The surface this nanobody covers on the killer suppression protein HigA, from Streptomycetaceae, is made of strands, neighbouring loops and the edge of a helix. Every structure and outcome here is a model's prediction, untested by experiment.

Target sequence: MDVWYADRKLRKICESEKDLRRTYGAPLAGKVGQRLRALEAAETLEDMRPPALGRCHELTGDREGCLSLHLNANWRLIFSPTEFAEDEQGGLDWSSVTSVTIEGIEDYH

Starting nanobody: EVQLVESGGGVVQPGGSLRLSCAASGFTIEDYTMYWYRQAAGIERELIASINFDGSTKYVDSVKGRFTISRDNSENTMYLQMNSLRAEDTGLYYCATTVWIRGRVTQVWGQGTLVTVSS

Co-folded model of the target and the binder:
Amino acid sequence: MDVWYADRKLRKICESEKDLRRTYGAPLAGKVGQRLRALEAAETLEDMRPPALGRCHELTGDREGCLSLHLNANWRLIFSPTEFAEDEQGGLDWSSVTSVTIEGIEDYH
Amino acid sequence: EVQLVESGGGVVQPGGSLRLSCAASGFTIEDYTMYWYRQAAGIERELIASINFDGSTKYVDSVKGRFTISRDNSENTMYLQMNSLRAEDTGLYYCATTVWIRGRVTQVWGQGTLVTVSS
Repeated sequence: MDVWYADRKLRKICESEKDLRRTYGAPLAGKVGQRLRALEAAETLEDMRPPALGRCHELTGDREGCLSLHLNANWRLIFSPTEFAEDEQGGLDWSSVTSVTIEGIEDYH
Repeated sequence: EVQLVESGGGVVQPGGSLRLSCAASGFTIEDYTMYWYRQAAGIERELIASINFDGSTKYVDSVKGRFTISRDNSENTMYLQMNSLRAEDTGLYYCATTVWIRGRVTQVWGQGTLVTVSS
């Protein structure tokens, strides 16, 4: 998929292996890189659906419209579909998503 | 602390023009992707335009060629120039963004400005 960034600083960090390692440490930086490559390699968001790596799922509440990929027990990569269609139930049609926007990296502990 | 405030809505005749403003505080709009949404009565809010931090823009087909999103980074303000207005453009217009601050993803919405297109 096409991978966009919501934030200039987020793009700078995510596009630099050195900046990722400096900010998050080598193990977590490796996970971030792996998830970003998986998003880039996917044809549509449907390719990210479990059992694919990262337990990709839609968020609710104050993060509704975003999705999460697991990095480890505490950390998540937050992203959203850049453009999408609704399915027959009015939910997100994952197969319609060919572009995603990276919103942030969060600690959920 | 983070706030968006829209202005510039009003009543205009079909074929007329308006320019909306979205003043931001608590963050620097130059660093973020900014969005315009609209909501007609009885309809869900729809995304109509965006401007990325690198200056690239996107529009839905219904406003392409009529609306222009822009920003003035020195004023920390985003604009929507609306030309060739139609009755179906009537609605409440919101600016929005999603910021990543202190390791948190936070959605920010303005309160909206009303645009009425009537003869």

Numbering is sequential along each chain, not by an antibody scheme. All swaps are in the binder, and each variant is built on and compared with the reference, the best design so far.

Asp31 in CDR1 holds target Arg8 by a backbone hydrogen bond and a salt bridge. If we make D31F, do we lose affinity?

Yes, predicted affinity falls sharply, and no reliable binding pose emerges. A bulky, nonpolar ring probably fits badly beside this arginine.

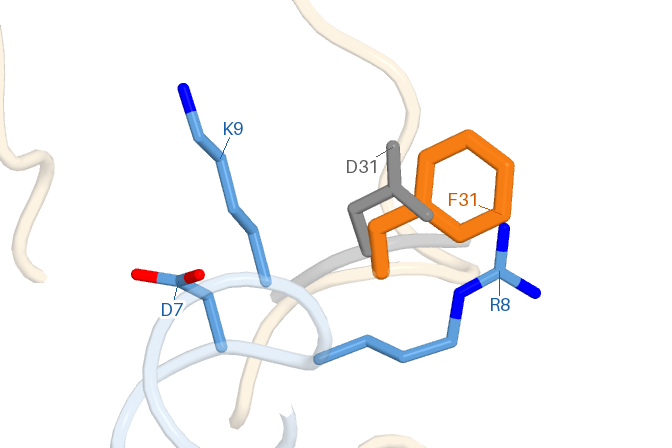
D31F is shown with the old side chain gray, the new one orange, and target Asp7, Arg8 and Lys9 blue. Throughout, dashed lines are the polar contacts of just the one model drawn; only those that persist from model to model count as bonds in the text.

Asp54 in CDR2 only grazes target Arg11. Which label fits D54R: beneficial, detrimental or neutral?

Strongly detrimental in the prediction, which can no longer place the binder with confidence. Reversing the charge near target Arg8 and Arg11 plausibly turns attraction into repulsion.

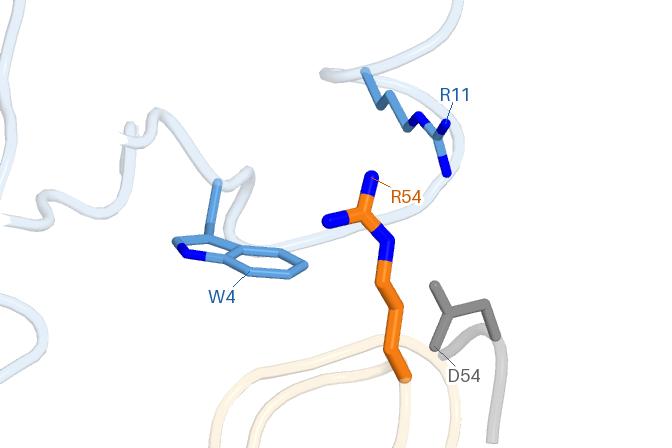
D54R is shown with target Trp4 and Arg11.

Thr33 in CDR1 pairs its backbone with that of target Ala6. Can T33F be regarded as beneficial for engaging the target?

No, it is predicted to be inconsequential, so Thr33 stays. Phe33 keeps the backbone bond and rests against target Trp4 and Ala6. Losses elsewhere, including binder Val105's bond to target Arg63, may offset the added packing.

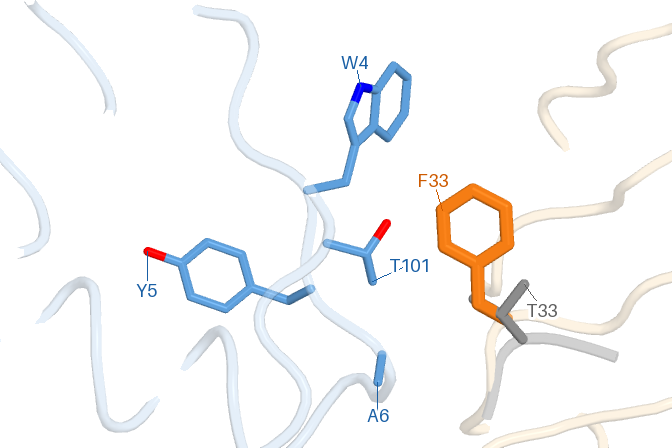
T33F appears with target Trp4, Tyr5, Ala6 and Thr101.

If we make T33Y at the same backbone contact with target Ala6, do we lose affinity?

Yes, modelled affinity drops steeply, leaving no trustworthy pose. Since phenylalanine is tolerated, the likely culprit is the extra hydroxyl, which may lack room or a bonding partner.

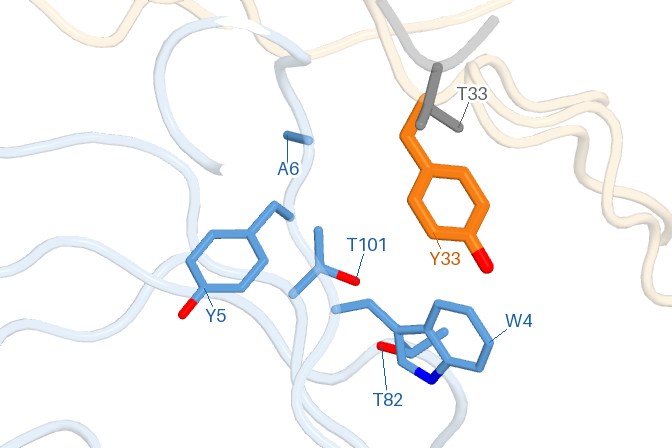
T33Y appears with target Trp4, Ala6, Thr82 and Thr101.

Tyr32 in CDR1 lies against target Asp7. Is Y32K beneficial, detrimental or neutral?

Beneficial by a large predicted margin, and this variant becomes the reference. Lys32 only brushes target Ala6 and Asp7, but binder Asp31 and Thr33 gain packing against target Arg8 and Trp4, respectively, and binder Tyr35 bonds to target Glu103. Removing the ring may let the loop settle, while a positive charge suits the nearby aspartate.

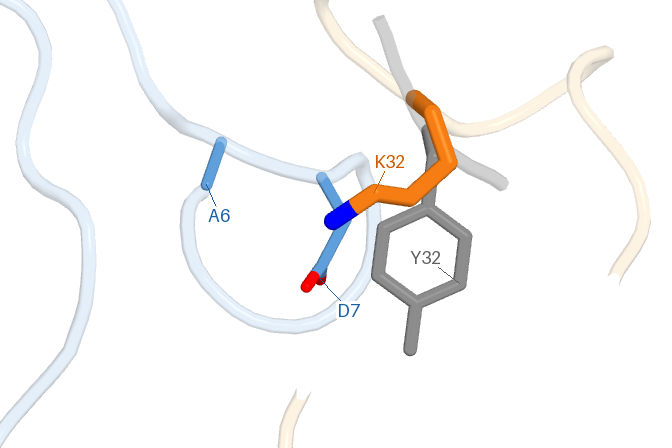
Y32K is drawn with target Ala6 and Asp7.

Val105 in CDR3 nestles against target Ile78, Glu103 and Gly104, its backbone bonded to Arg63 and Glu106. Does V105W benefit engagement?

No, it is predicted to be detrimental. Of those contacts, Trp105 retains only the packing on Glu103. The indole is probably too large to sit where valine does.

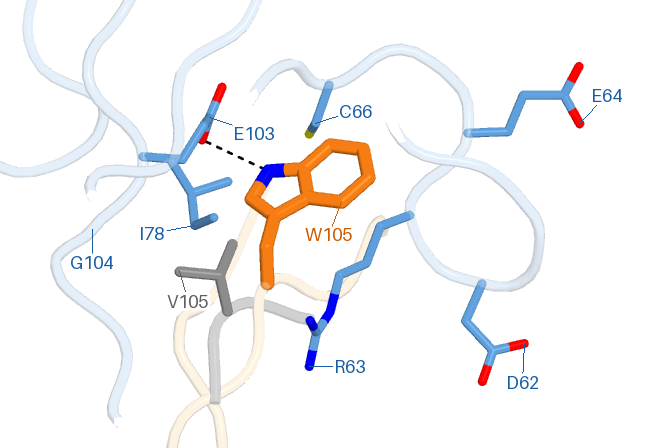
V105W is drawn with target Arg63, Ile78, Glu103 and Gly104.

Ser50 in CDR2 hydrogen-bonds to the backbone of target Thr82. If we make S50F, do we lose affinity?

Yes, computed affinity falls a long way. Phe50 touches target Trp4 and Thr82 but cannot make that bond, and binder Leu47 loses target Phe84. The ring may wedge the surfaces apart.

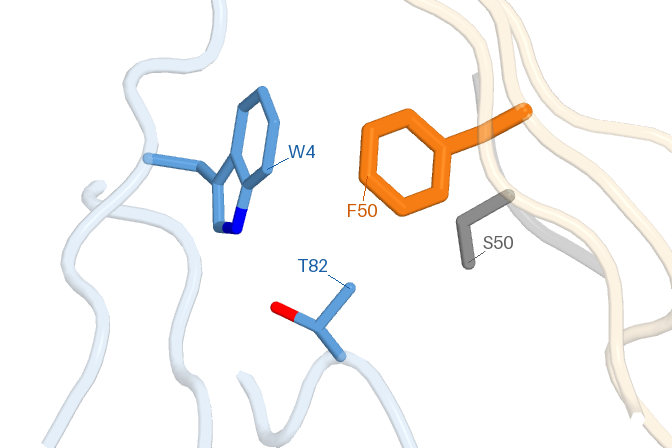
S50F is shown with target Trp4 and Thr82.

Asn52 in CDR2 leans on target Trp4, while Val105 occupies the patch around target Ile78. Which describes N52Y+V105M: beneficial, detrimental or neutral?

Detrimental, with a large predicted loss. Tyr52 trades Trp4 for a hydrogen bond to target Thr101, and Met105 loses target Gly104 and the bond to Glu106. Either larger side chain could disturb the fit.

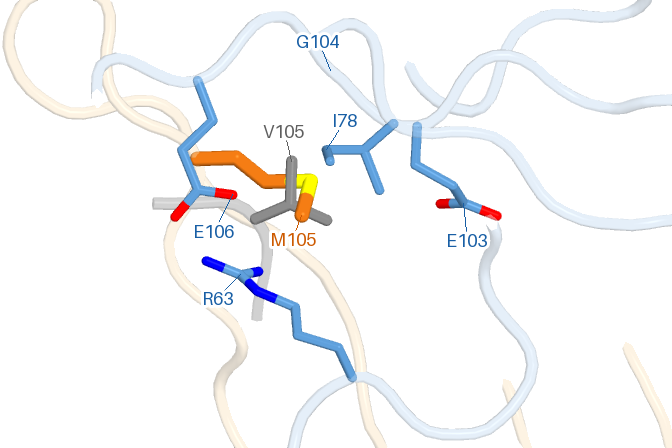
V105M is shown with target Arg63, Ile78, Glu103 and Glu106.

Gln107 in CDR3 contacts target Arg63 and bonds to the backbone of Glu64. Can Q107P be considered beneficial?

Yes, predicted binding improves, and the swap joins the reference. Pro107 keeps the Arg63 contact and gives up the hydrogen bond. The contacts do not explain the gain, though proline may usefully stiffen the loop.

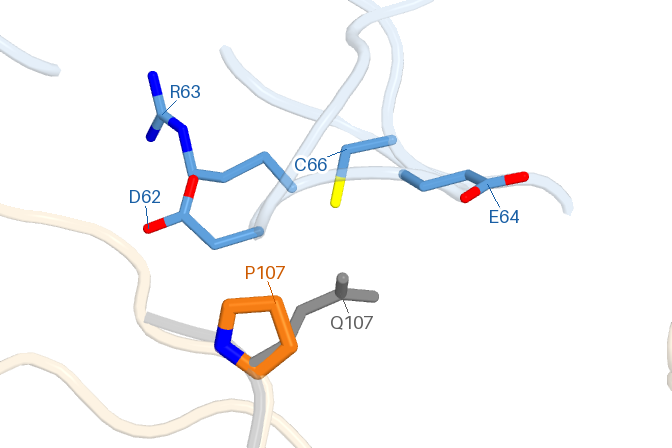
Q107P appears with target Asp62, Arg63, Glu64 and Cys66.

Thr98 in CDR3 both touches and hydrogen-bonds to target Glu103. Does T98W cost us affinity?

Yes, a great deal in the model. Trp98 reaches target Arg63, Cys66 and Glu103 but forfeits the hydrogen bond, and binder Phe53 and Asp54 lose their polar links to target Arg8. Its bulk may shift the whole binder.

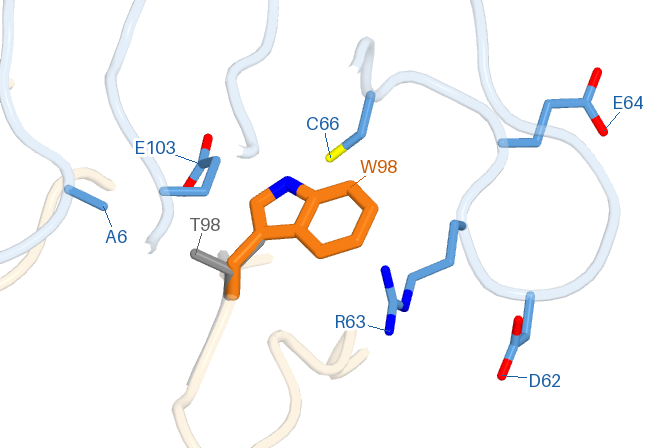
T98W appears with target Arg63, Cys66 and Glu103.

Asp31 now packs against target Arg8, alongside its salt bridge and backbone bond. Is D31G beneficial, detrimental or neutral?

Neutral as computed, so the reference keeps Asp31. Gly31 preserves just the backbone bond. The salt bridge thus seems dispensable, which supports bulk as the trouble with D31F.

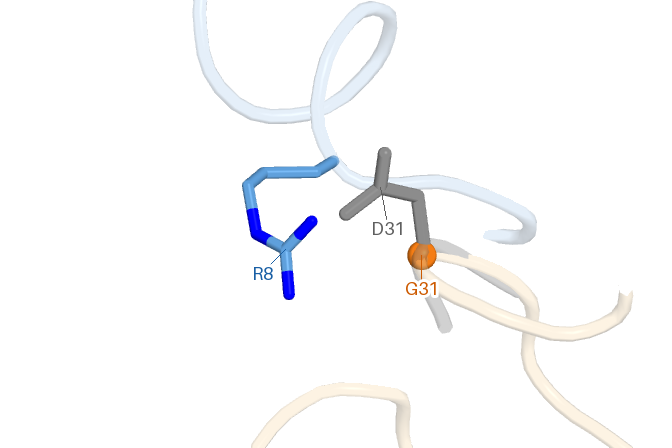
D31G is drawn with target Arg8.

Ile51 in CDR2 hardly reaches target Trp4, and Thr98 bonds to target Glu103. Can I51N+T98N be regarded as beneficial for engagement?

Yes, it is predicted to be beneficial, and both swaps enter the reference. Asn51 remains marginal, Asn98 keeps the bond and packing with Glu103, and binder Phe53 and Asp54 lose polar links to target Arg8. These contacts leave the gain unexplained, and neither swap can be credited alone.

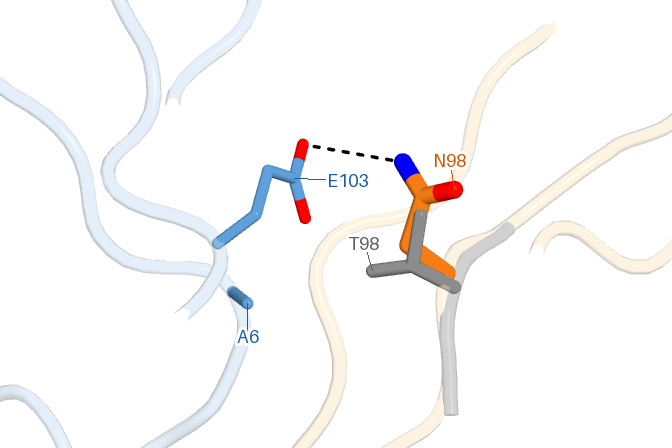
T98N is drawn with target Ala6 and Glu103.

Tyr35 in CDR1 bonds to target Glu103, and Pro107 rests on target Arg63. If we make Y35H+P107R, do we lose affinity?

Yes, expected affinity falls sharply. His35 finds no stable partner, and Arg107 only skims target Asp62, Ser80 and Glu103. Histidine may be too short, the loop may miss proline's rigidity, or both.

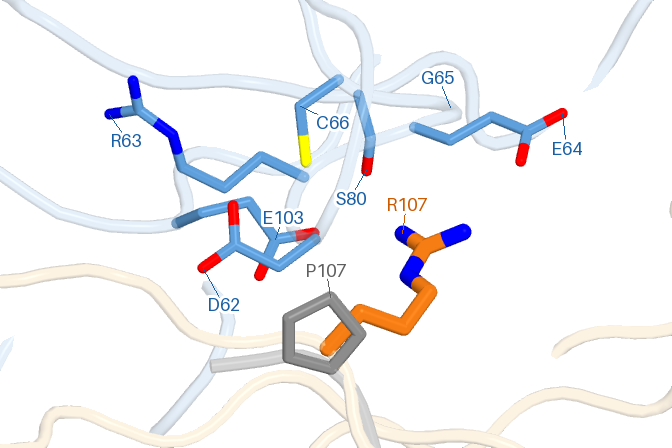
P107R is shown with target Asp62, Arg63, Ser80 and Glu103.

Asn52 and Lys58 in CDR2 both touch target Trp4. The lysine also meets target Thr82, Glu83 and Ser99 and forms a salt bridge with Asp2. Which label suits N52I+K58L: beneficial, detrimental or neutral?

Heavily detrimental in the prediction. Both new residues still touch Trp4, but Leu58 loses Asp2, Glu83 and Ser99. This acidic edge probably prefers lysine, although Ile52 may share the blame.

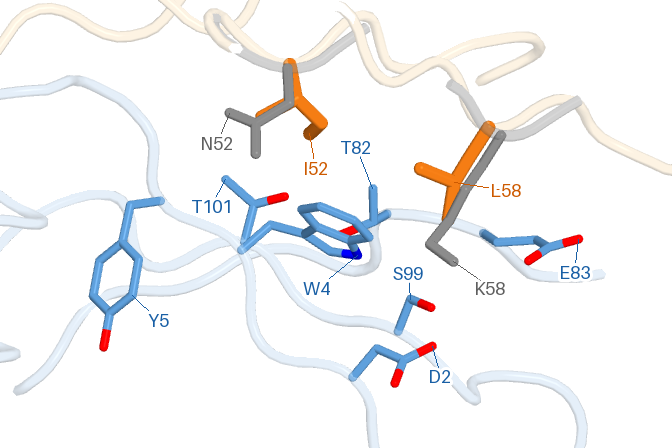
N52I+K58L is shown with target Asp2, Trp4, Thr82 and Glu83.

Ser56 in CDR2 sits against target Trp4, and Pro107 against target Arg63. Is S56M+P107R beneficial for engagement?

No, it is predicted to be very detrimental. Met56 keeps Trp4, and Arg107 gains a backbone bond with target Asp62 and a salt bridge with Glu103. However, binder Lys32 loses a bond to target Ala6, and binder Thr33 leaves Trp4. The new contacts may come at CDR1's expense, but neither swap is tested alone.

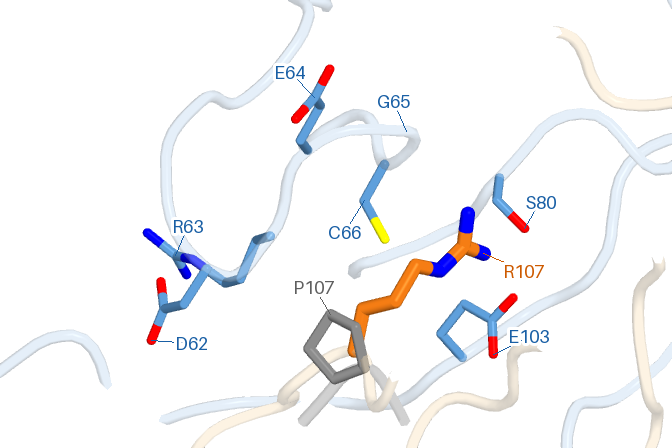
P107R appears with target Asp62, Arg63 and Glu103.

Asp31 grips target Arg8, while Phe53 in CDR2 spans target Tyr5, Asp7, Arg8 and Arg11. If we make D31Q+F53Y, do we lose affinity?

Yes, predicted affinity drops greatly. Gln31 still hydrogen-bonds to Arg8, but Tyr53 exchanges Tyr5 and Arg11 for target Ala6, and binder Asp54 loses its salt bridge with Arg11. Since glycine is tolerated at 31, added size at either position is a likelier cause than lost charge.

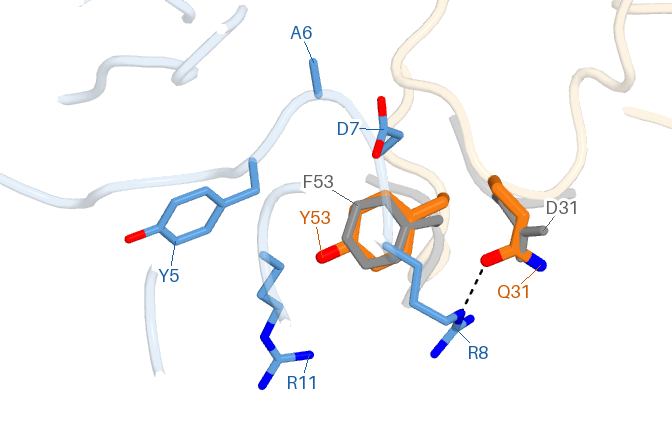
D31Q+F53Y appears with target Tyr5, Asp7, Arg8 and Arg11.

The best design overall carries Y32K+I51N+T98N+Q107P and is predicted to bind far better than the start.

Its sequence: EVQLVESGGGVVQPGGSLRLSCAASGFTIEDKTMYWYRQAAGIERELIASNNFDGSTKYVDSVKGRFTISRDNSENTMYLQMNSLRAEDTGLYYCATNVWIRGRVTPVWGQGTLVTVSS

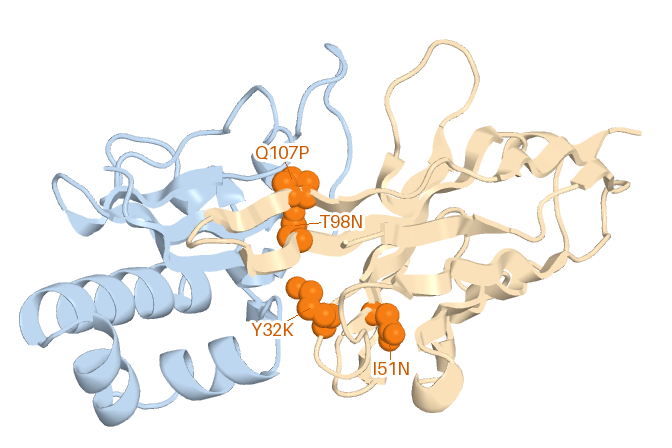
The final complex shows the target pale blue, the binder pale orange, and side chains that differ from the start as orange spheres.

The predictions favor a binder whose backbone at 31 and 33 pairs with target Arg8 and Ala6, with lysine rather than tyrosine between them. In CDR2, they favor small polar residues at 50, 52 and 56 around target Trp4, Phe53 and Asp54 by the arginine-bearing helix, and Lys58 facing target Asp2, though several of these preferences rest on paired swaps. Target Glu103 is best met by hydrogen bonds from binder Tyr35 and Asn98, the latter favored together with Asn51. CDR3 does best with compact valine at 105 and proline at 107. The models argue against large rings at binder positions 31, 50, 98 and 105, tyrosine at 33 and arginine at 54, and more tentatively against arginine at 107.